# Editing a helical minibinder against a Cloacibacillus protein

A glycine at the end of a helix is the most distinctive residue of this site. With no side chain, it leaves the target's backbone open to whatever a binder places against it. The target is a C_GCAxxG_C_C family protein from Cloacibacillus, possibly a single domain of it, and the binder is an 84-residue helical miniprotein. All structures and outcomes here are computed predictions, untested by experiment.

Target sequence: MIDETQALEGFGSGVICSMLVFGELATELGLDEKTARRIASCFGSGMEHAGVCGCVTGAYMALGLKYGVGGPGEAERAAKLKEKKDEFDRRFIKKYGSVNCKELLGGLDPAVQSELNAAAGAGLFKSVCAPAVCYACAAARELLSE

Starting binder sequence: GEKELEKKLKKMNEKELIEYLFEEMFVVNLQARFDDPALVNKLKAINEEVRSLIRSGKASKKMLKKYIKEVKKMLKDYQEKQSQ

Here is the predicted structure of the unmutated complex.
């Protein structure tokens, strides 16, 4: 299981939160890490639109890989996927108060240069984002094994 | 300023300096990953060097501070270019 030090090292090497989470979980599901990281590449930093945290979008990709709906006529899969997604959301929101990147960073939007600098200056990528990678991986892994 | 950075870094232990360095590198990577691949590759090389030094027990505070200053200059230069 990825730890906070490994998450921070990954950030330093250019691997963003969605890539870390999906890359970690996808290999356990038979998708190679490089392909998983490529798929996750646009889903970090609130998708640059003050949106959902990359830890959460990475977890969604893993849930989709295992439980996802590939077309019409898959109602039972859709129901199971919804149960897993709702439970992940409930756990993540209970832990962090929101699924949104900006709210996790105390109102700082990492797509705005001065606010990104402020988040780094306050150490939020170490104190919030690295632990959130670890938490999202662990929570999603539990749901994937059920 | 440089003097304010030096004061901040002087207060940090080795672990804190490593974490600060990776966090600053993340800021550069996050901004440059689409439009400056040479910069991203340089940061990857620094990351690999730093991880190797940590693993071998050879990472000194002086060396970590030197990397931090280099990365912060790279960030400043990148951000100034973006605002032009």
């Amino acid at each position: 299981m990825i730890d906070e030090t490994q998450a921070l090292e990954g950030f330093g090497s250019g691997v963003i939160c969605s890539m870390l989470v999906f890359g970690e979980l996808a290999t356990e599901l038979g998708l190679d890490e490089k392909t998983a990281r490529r798929i996750a590449s646009c889903f970090g930093s609130g998708m640059e639109h003050a949106g959902v945290c990359g830890c959460v979008t990475g977890a969604y990709m893993a849930l989709g890989l295992k439980y996802g709906v590939g077309g019409p006529g898959e109602a039972e899969r859709a129901a199971k996927l919804k149960e897993k997604k709702d439970e992940f959301d409930r756990r993540f929101i209970k832990k962090y108060g929101s699924v949104n990147c900006k709210e996790l960073l105390g109102g700082l939007d990492p797509a705005v240069q001065s606010e990104l600098n402020a988040a780094a200056g306050a150490g939020l990528f170490k104190s919030v984002c690295a632990p959130a990678v670890c938490y999202a991986c662990a929570a999603a892994r539990e749901l994937l094994s059920e | 300023g440089e003097k304010e950075l030096e004061k901040k870094l002087k207060k940090m232990n080795e672990k804190e300096l490593i974490e600060y360095l990776f966090e600053e590198m993340f800021v550069v990577n996050l901004q440059a990953r689409f439009d400056d691949p040479a910069l991203v590759n340089k940061l990857k090389a620094i990351n690999e060097e730093v991880r190797s030094l940590i693993r071998s027990g050879k990472a000194s505070k002086k060396m970590l501070k030197k990397y931090i200053k280099e990365v912060k200059k790279m960030l400043k230069d990148y951000q100034e270019k973006q605002s032009q």

That glycine is the target's Gly12. The binder's second helix runs across it and also meets target Phe11, Ile16, Leu116 and Phe125. Each step makes one change to the working design, meaning the best design so far.

## Step 1: Gln31Asn

The binder's Gln31, in helix 2, rests against target Leu116. Shortened to asparagine, it underperforms in silico, so glutamine stays. Asn31 hydrogen-bonds to target Gln113 but leaves Leu116, and binder Gln79 loses its bond to target Asn117. The shorter side chain probably cannot cover the leucine.

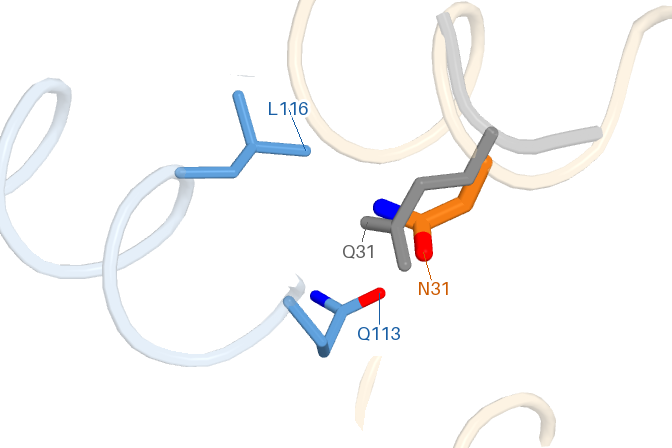
Gln31Asn beside target Gln113 and Leu116, with the old side chain gray, the new one orange and target residues blue. Each close-up shows one of several predicted models, with close polar atoms joined by dashes; only those that persist from model to model count as bonds in the text.

## Step 2: Glu23Asp

Glu23, in the binder's helix 2, lies against target Gly123 and Phe125 and hydrogen-bonds to the backbone of Phe125 and Lys126. With aspartate, the modelled interface deteriorates sharply, and the change is dropped. Asp23 still touches Phe125, but the backbone bonds are gone. Since the charge is unchanged, the likely problem is reach: aspartate is one methylene shorter.

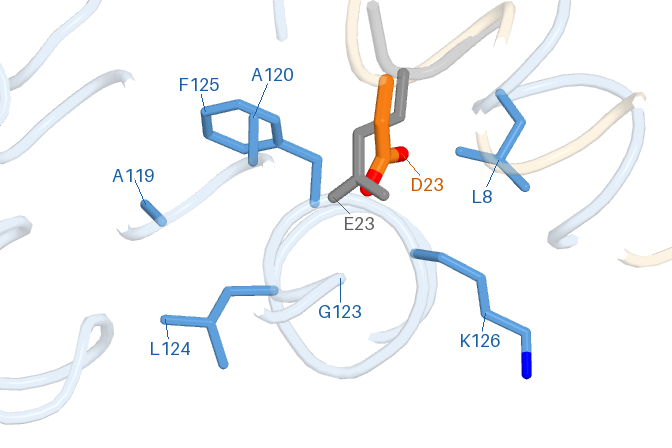
Glu23Asp with target Gly123, Phe125 and Lys126.

## Step 3: Glu23Trp

The same backbone-bonding glutamate now becomes tryptophan. This is predicted to be very harmful, and Glu23 remains. The binder can no longer be placed reliably on the target, so there are no new contacts to interpret. A bulky indole plausibly fits poorly where a carboxylate meets backbone.

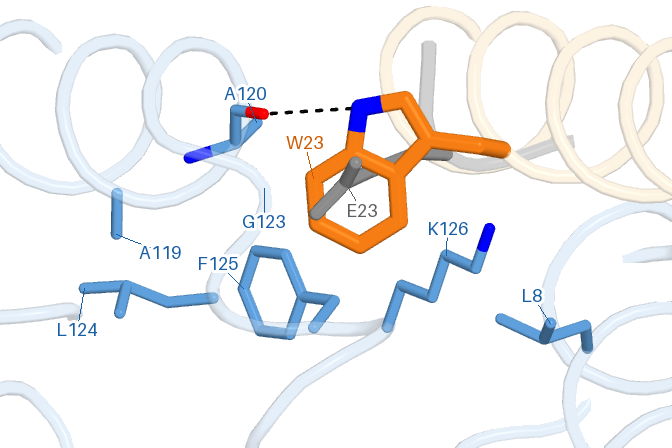
Glu23Trp near target Gly123, Phe125 and Lys126.

## Step 4: Gln31Arg

Arginine replaces the binder's Gln31, the neighbour of target Leu116. The variant underperforms in silico and is set aside. Arg31 touches target Gln113 and hydrogen-bonds to its backbone and to Asn117, while binder Glu23 and Asn29 lose some backbone bonding. Like asparagine, arginine gives up Leu116, which suggests that added polar contacts do not repay the lost packing.

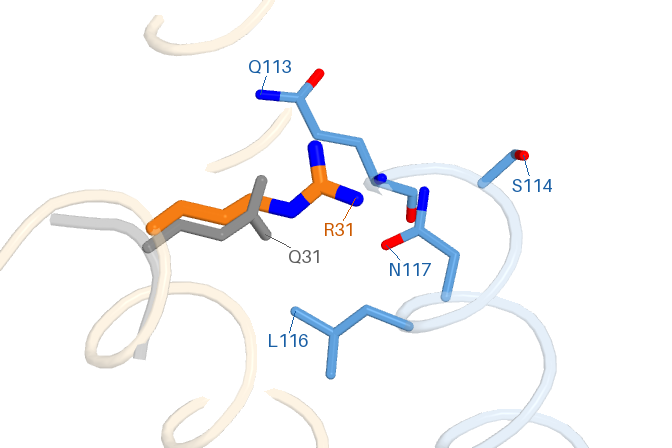
Gln31Arg with target Gln113, Leu116 and Asn117.

## Step 5: Asn29Glu

Asn29, in the binder's helix 2, hydrogen-bonds to the backbone of target Phe11 and Gly12 and sits against Gly14. Glutamate here underperforms by a wide margin in silico and is discarded. The prediction settles on no trustworthy arrangement of the complex. One possible reason is that an amide can donate hydrogen bonds to backbone carbonyls, whereas a carboxylate cannot.

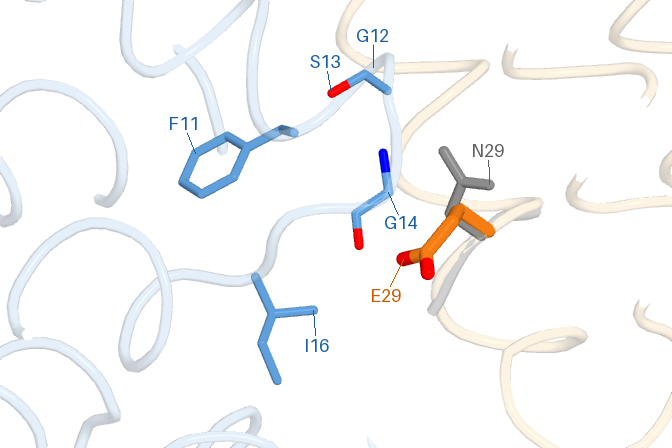
Asn29Glu laid onto the earlier design's pose, beside target Phe11, Gly12 and Gly14.

## Step 6: Phe26Trp

The binder's Phe26, midway along helix 2, nestles among target Phe11, Ile16 and Phe125. Enlarging it to tryptophan is predicted to be strongly harmful, so phenylalanine stays. Trp26 touches the same residues, and the only loss is between binder Asn47 and target Gly12. The contacts do not explain so large a drop, though the bigger ring may strain the fit.

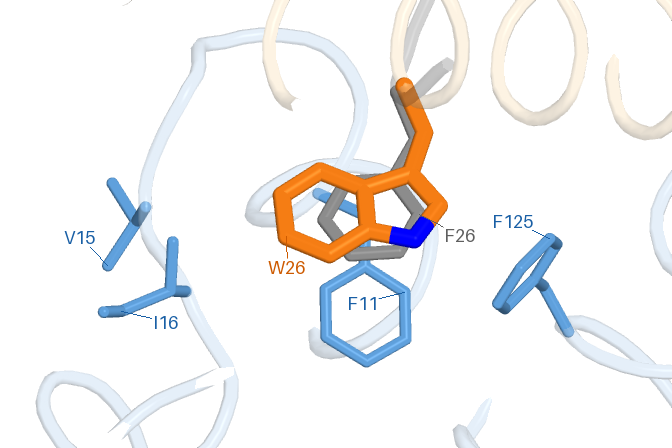
Phe26Trp among target Phe11, Val15, Ile16 and Phe125.

## Step 7: Glu19Pro

Early in helix 2, the binder's Glu19 leans on target Leu8 and Lys126 and forms a salt bridge with that lysine. When it becomes proline, the modelled interface deteriorates severely, and the change is rejected. The binder's placement turns uncertain. Proline removes the charge and lacks the backbone NH that a helix uses, so it may also distort helix 2.

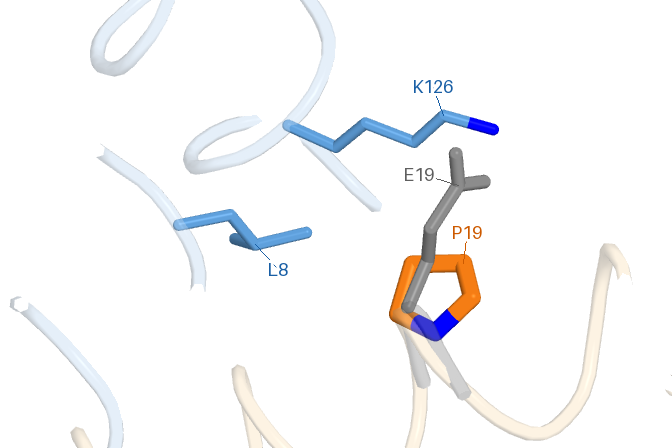
Glu19Pro with target Leu8 and Lys126.

## Step 8: Gln79Glu

Gln79, in the binder's helix 4, touches target Gln113 and hydrogen-bonds to Asn117. Glutamate, nearly identical in shape, underperforms badly in silico and is not kept. Glu79 retains those contacts, but binder Asn29, Arg33 and Asn47 lose theirs with target Phe11, Ile16 and Gly12, respectively. The new charge may shift the binder, although the local contacts offer no explanation.

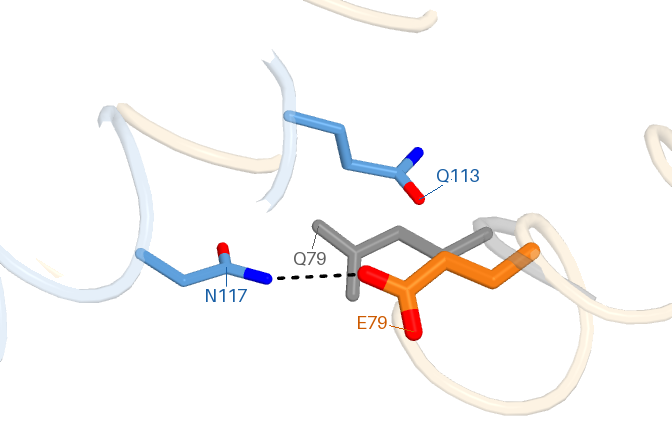
Gln79Glu beside target Gln113 and Asn117.

## Step 9: Glu23Met

Methionine takes the place of the binder's Glu23, which bonds to the backbone of target Phe125 and Lys126. The change is predicted to be harmful, and glutamate stays. Met23 lies against target Gly123, Phe125 and Lys126 without hydrogen bonds. It costs less than aspartate or tryptophan, perhaps because a long, flexible chain fills the space even without the bonding.

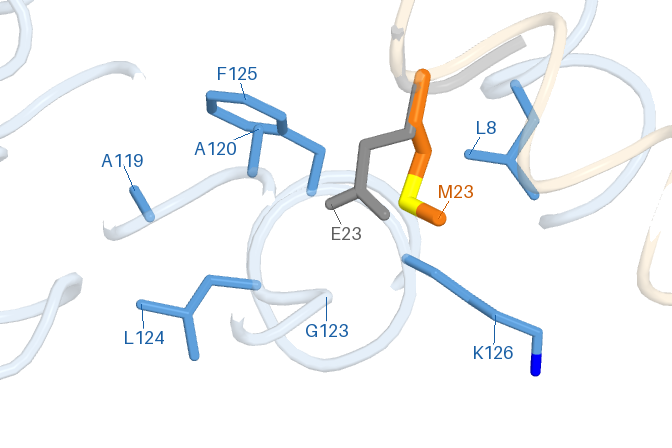
Glu23Met with target Gly123, Phe125 and Lys126.

## Step 10: Phe22Leu

The binder's Phe22, in helix 2, covers target Leu8 and Glu9. With leucine there, the variant outperforms the working design in silico and replaces it. Leu22 keeps those neighbours and also reaches target Gly12. Elsewhere, binder Asn47 trades contact with Gly12 for a hydrogen bond to target Ser13, while binder Asn29 loses its bond to target Phe11 and binder Arg33 leaves target Ile16. The smaller side chain may let the helices nest more comfortably.

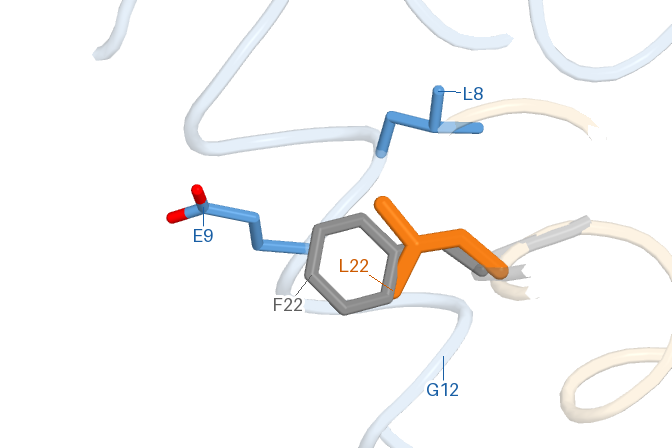
Phe22Leu against target Leu8, Glu9 and Gly12.

## Step 11: Gln82Ser

Near the end of helix 4, the binder's Gln82 only grazes target Gln113. Serine is predicted to be harmless but no help, so the working design keeps glutamine. Ser82 makes no lasting contact, and binder Asn47 touches target Ser13 without bonding to it. The position appears peripheral.

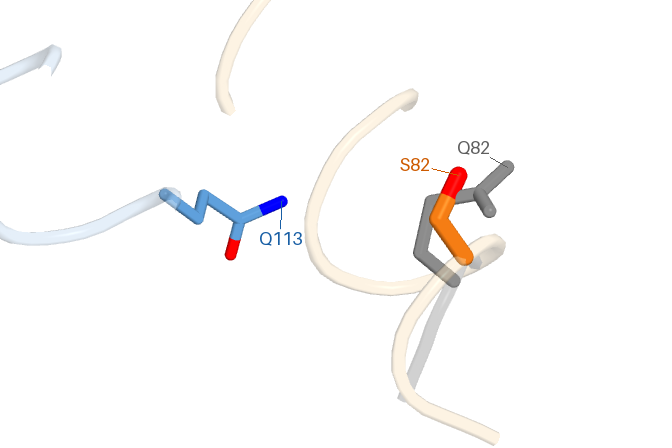
Gln82Ser near target Gln113.

## Step 12: Asn29Glu alongside Leu22

In the Leu22 design, binder Asn29 bonds to the backbone of target Gly12 and touches Gly14. On changing it to glutamate, the modelled interface deteriorates greatly, and asparagine stays. This time the contacts can be read: Glu29 keeps Gly14 but loses the backbone bond, and binder Met25 leaves Gly12. Gains elsewhere, including a salt bridge from binder Arg33 to target Glu48, do not compensate. This supports the idea that position 29 needs a hydrogen-bond donor.

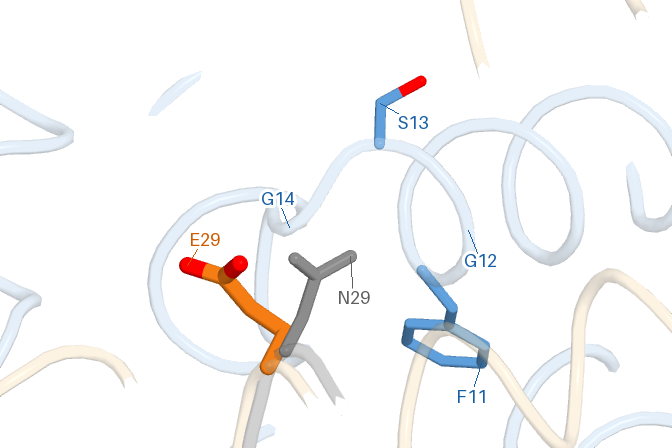
Asn29Glu with target Phe11, Gly12, Ser13 and Gly14.

## Step 13: Glu19Thr

Threonine replaces the binder's Glu19, the salt-bridge partner of target Lys126. The result underperforms in silico and is dropped. Thr19 still touches target Leu8 and Lys126, and binder Asn29 regains its bond to target Phe11. The missing charge pair is the likeliest cost.

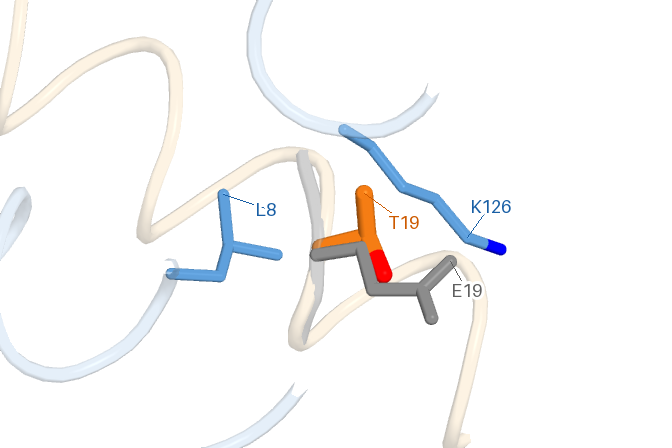
Glu19Thr beside target Leu8 and Lys126.

## Step 14: Asn29His

The binder's Asn29, bonded to the backbone of target Gly12 and touching Gly14, becomes histidine. The modelled interface improves, and His29 joins Leu22 in the working design. Histidine preserves those interactions and adds contact with target Ser13. Its ring can donate a hydrogen bond, as the amide can, and probably covers more of this glycine-rich stretch.

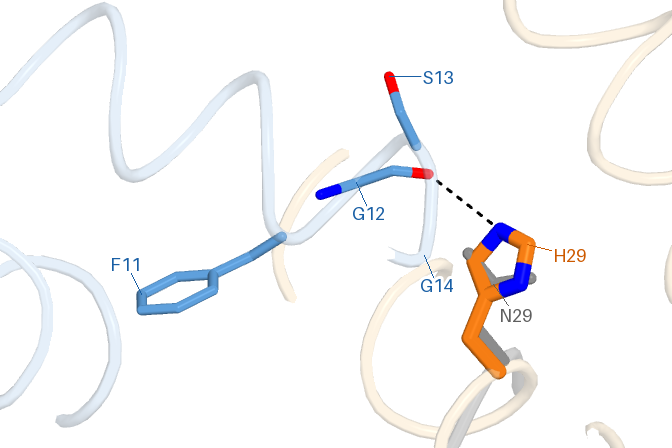
Asn29His with target Phe11, Gly12, Ser13 and Gly14.

## Step 15: Glu19Phe

Binder Glu19, which touches target Leu8 and pairs with Lys126, changes to phenylalanine. This is predicted to be harmful and is not carried forward. Phe19 lies against both residues but cannot form the salt bridge. A larger nonpolar surface seems to be no substitute for the charge.

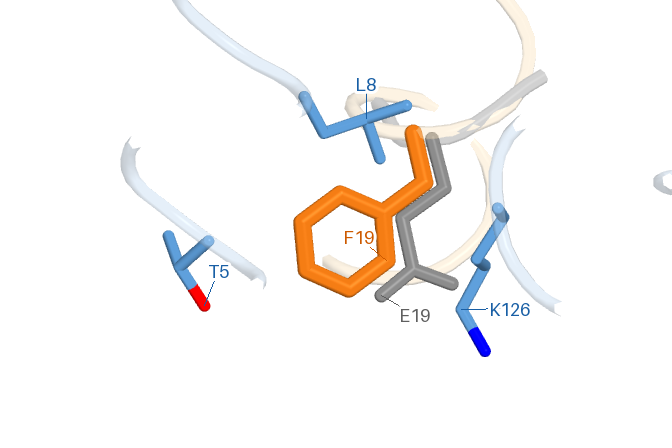
Glu19Phe near target Thr5, Leu8 and Lys126.

## Step 16: Asn41Glu

Asn41, in the binder's helix 3, has no persistent contact with the target. A glutamate there leaves the modelled interface essentially unchanged, and asparagine is retained. Glu41 finds no partner either, which is presumably why the added charge is tolerated.

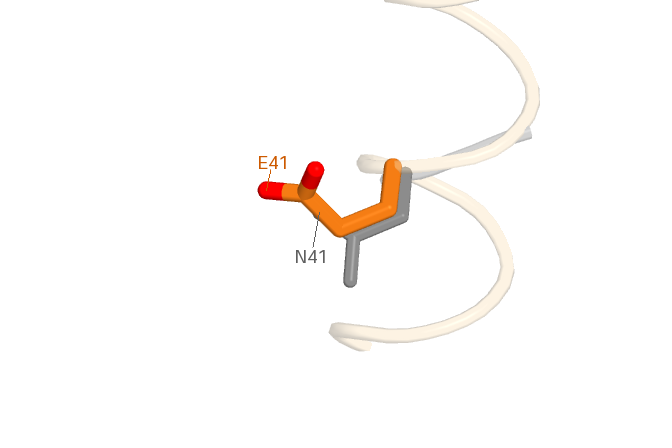
Asn41Glu, with no target residue close enough to be drawn.

## Step 17: Glu19Tyr

Tyrosine goes in for the binder's Glu19, beside target Leu8 and Lys126. In silico it underperforms the working design, which keeps glutamate. Tyr19 touches both residues without a salt bridge, and a new one between binder Arg33 and target Glu48 does not make up the difference. As with threonine and phenylalanine, the inference is that Lys126 favors a negative partner.

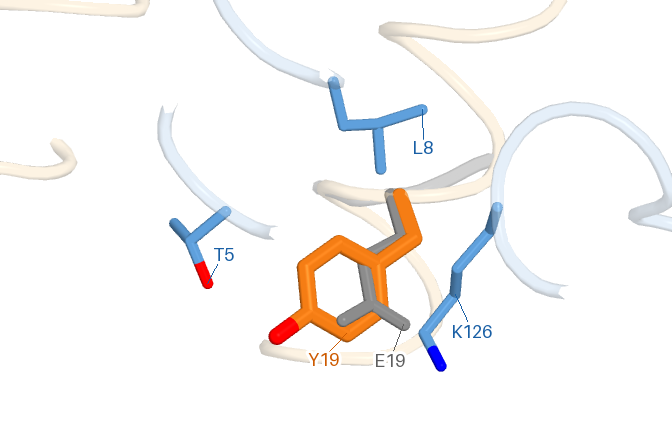
Glu19Tyr near target Thr5, Leu8 and Lys126.

## The design with Phe22Leu and Asn29His

The best design overall carries Phe22Leu and Asn29His. It far outperforms the starting design in silico, and its interface is predicted with confidence. In this model, binder Lys8 in helix 1 also hydrogen-bonds to the backbone of target Gly121.

Final binder sequence: GEKELEKKLKKMNEKELIEYLLEEMFVVHLQARFDDPALVNKLKAINEEVRSLIRSGKASKKMLKKYIKEVKKMLKDYQEKQSQ

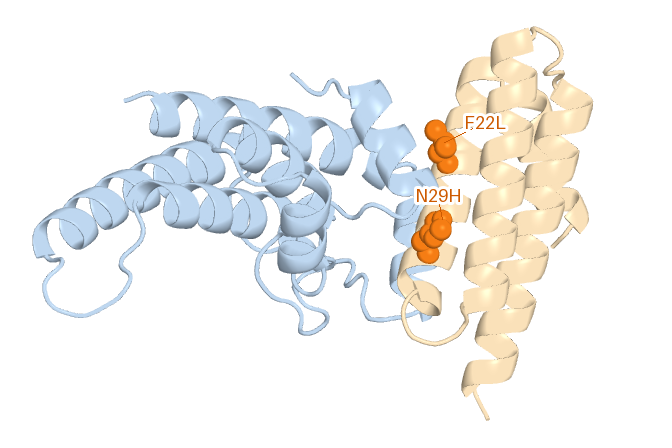
The whole final complex, with the target pale blue, the binder pale orange, and the side chains from Phe22Leu and Asn29His as orange spheres.

## What this target wants from a binder

The predictions favor an interface carried by helix 2, with a nonpolar middle of well-matched size. Binder position 26 prefers phenylalanine to tryptophan against target Phe11, Ile16 and Phe125, and position 22 prefers leucine to phenylalanine. Binder Met25 covers target Gly12, and binder Val27 and Leu30 cover target Leu116, though no step tests these positions.

Around that middle, the models favor polar side chains with suitable reach and bonding. The binder does best with glutamate at 19 for target Lys126, glutamate at 23 for the backbone of target Phe125 and Lys126, and a donor at 29, preferably histidine, for the backbone of target Gly12. Glutamine is favored at binder positions 31 and 79, while 41 and 82 tolerate the changes tried.

The predictions argue against proline or other neutral residues at 19, shortening or neutralizing 23, tryptophan at 23 or 26, negative charge at 29 or 79, and trading position 31's contact with target Leu116 for extra hydrogen bonds.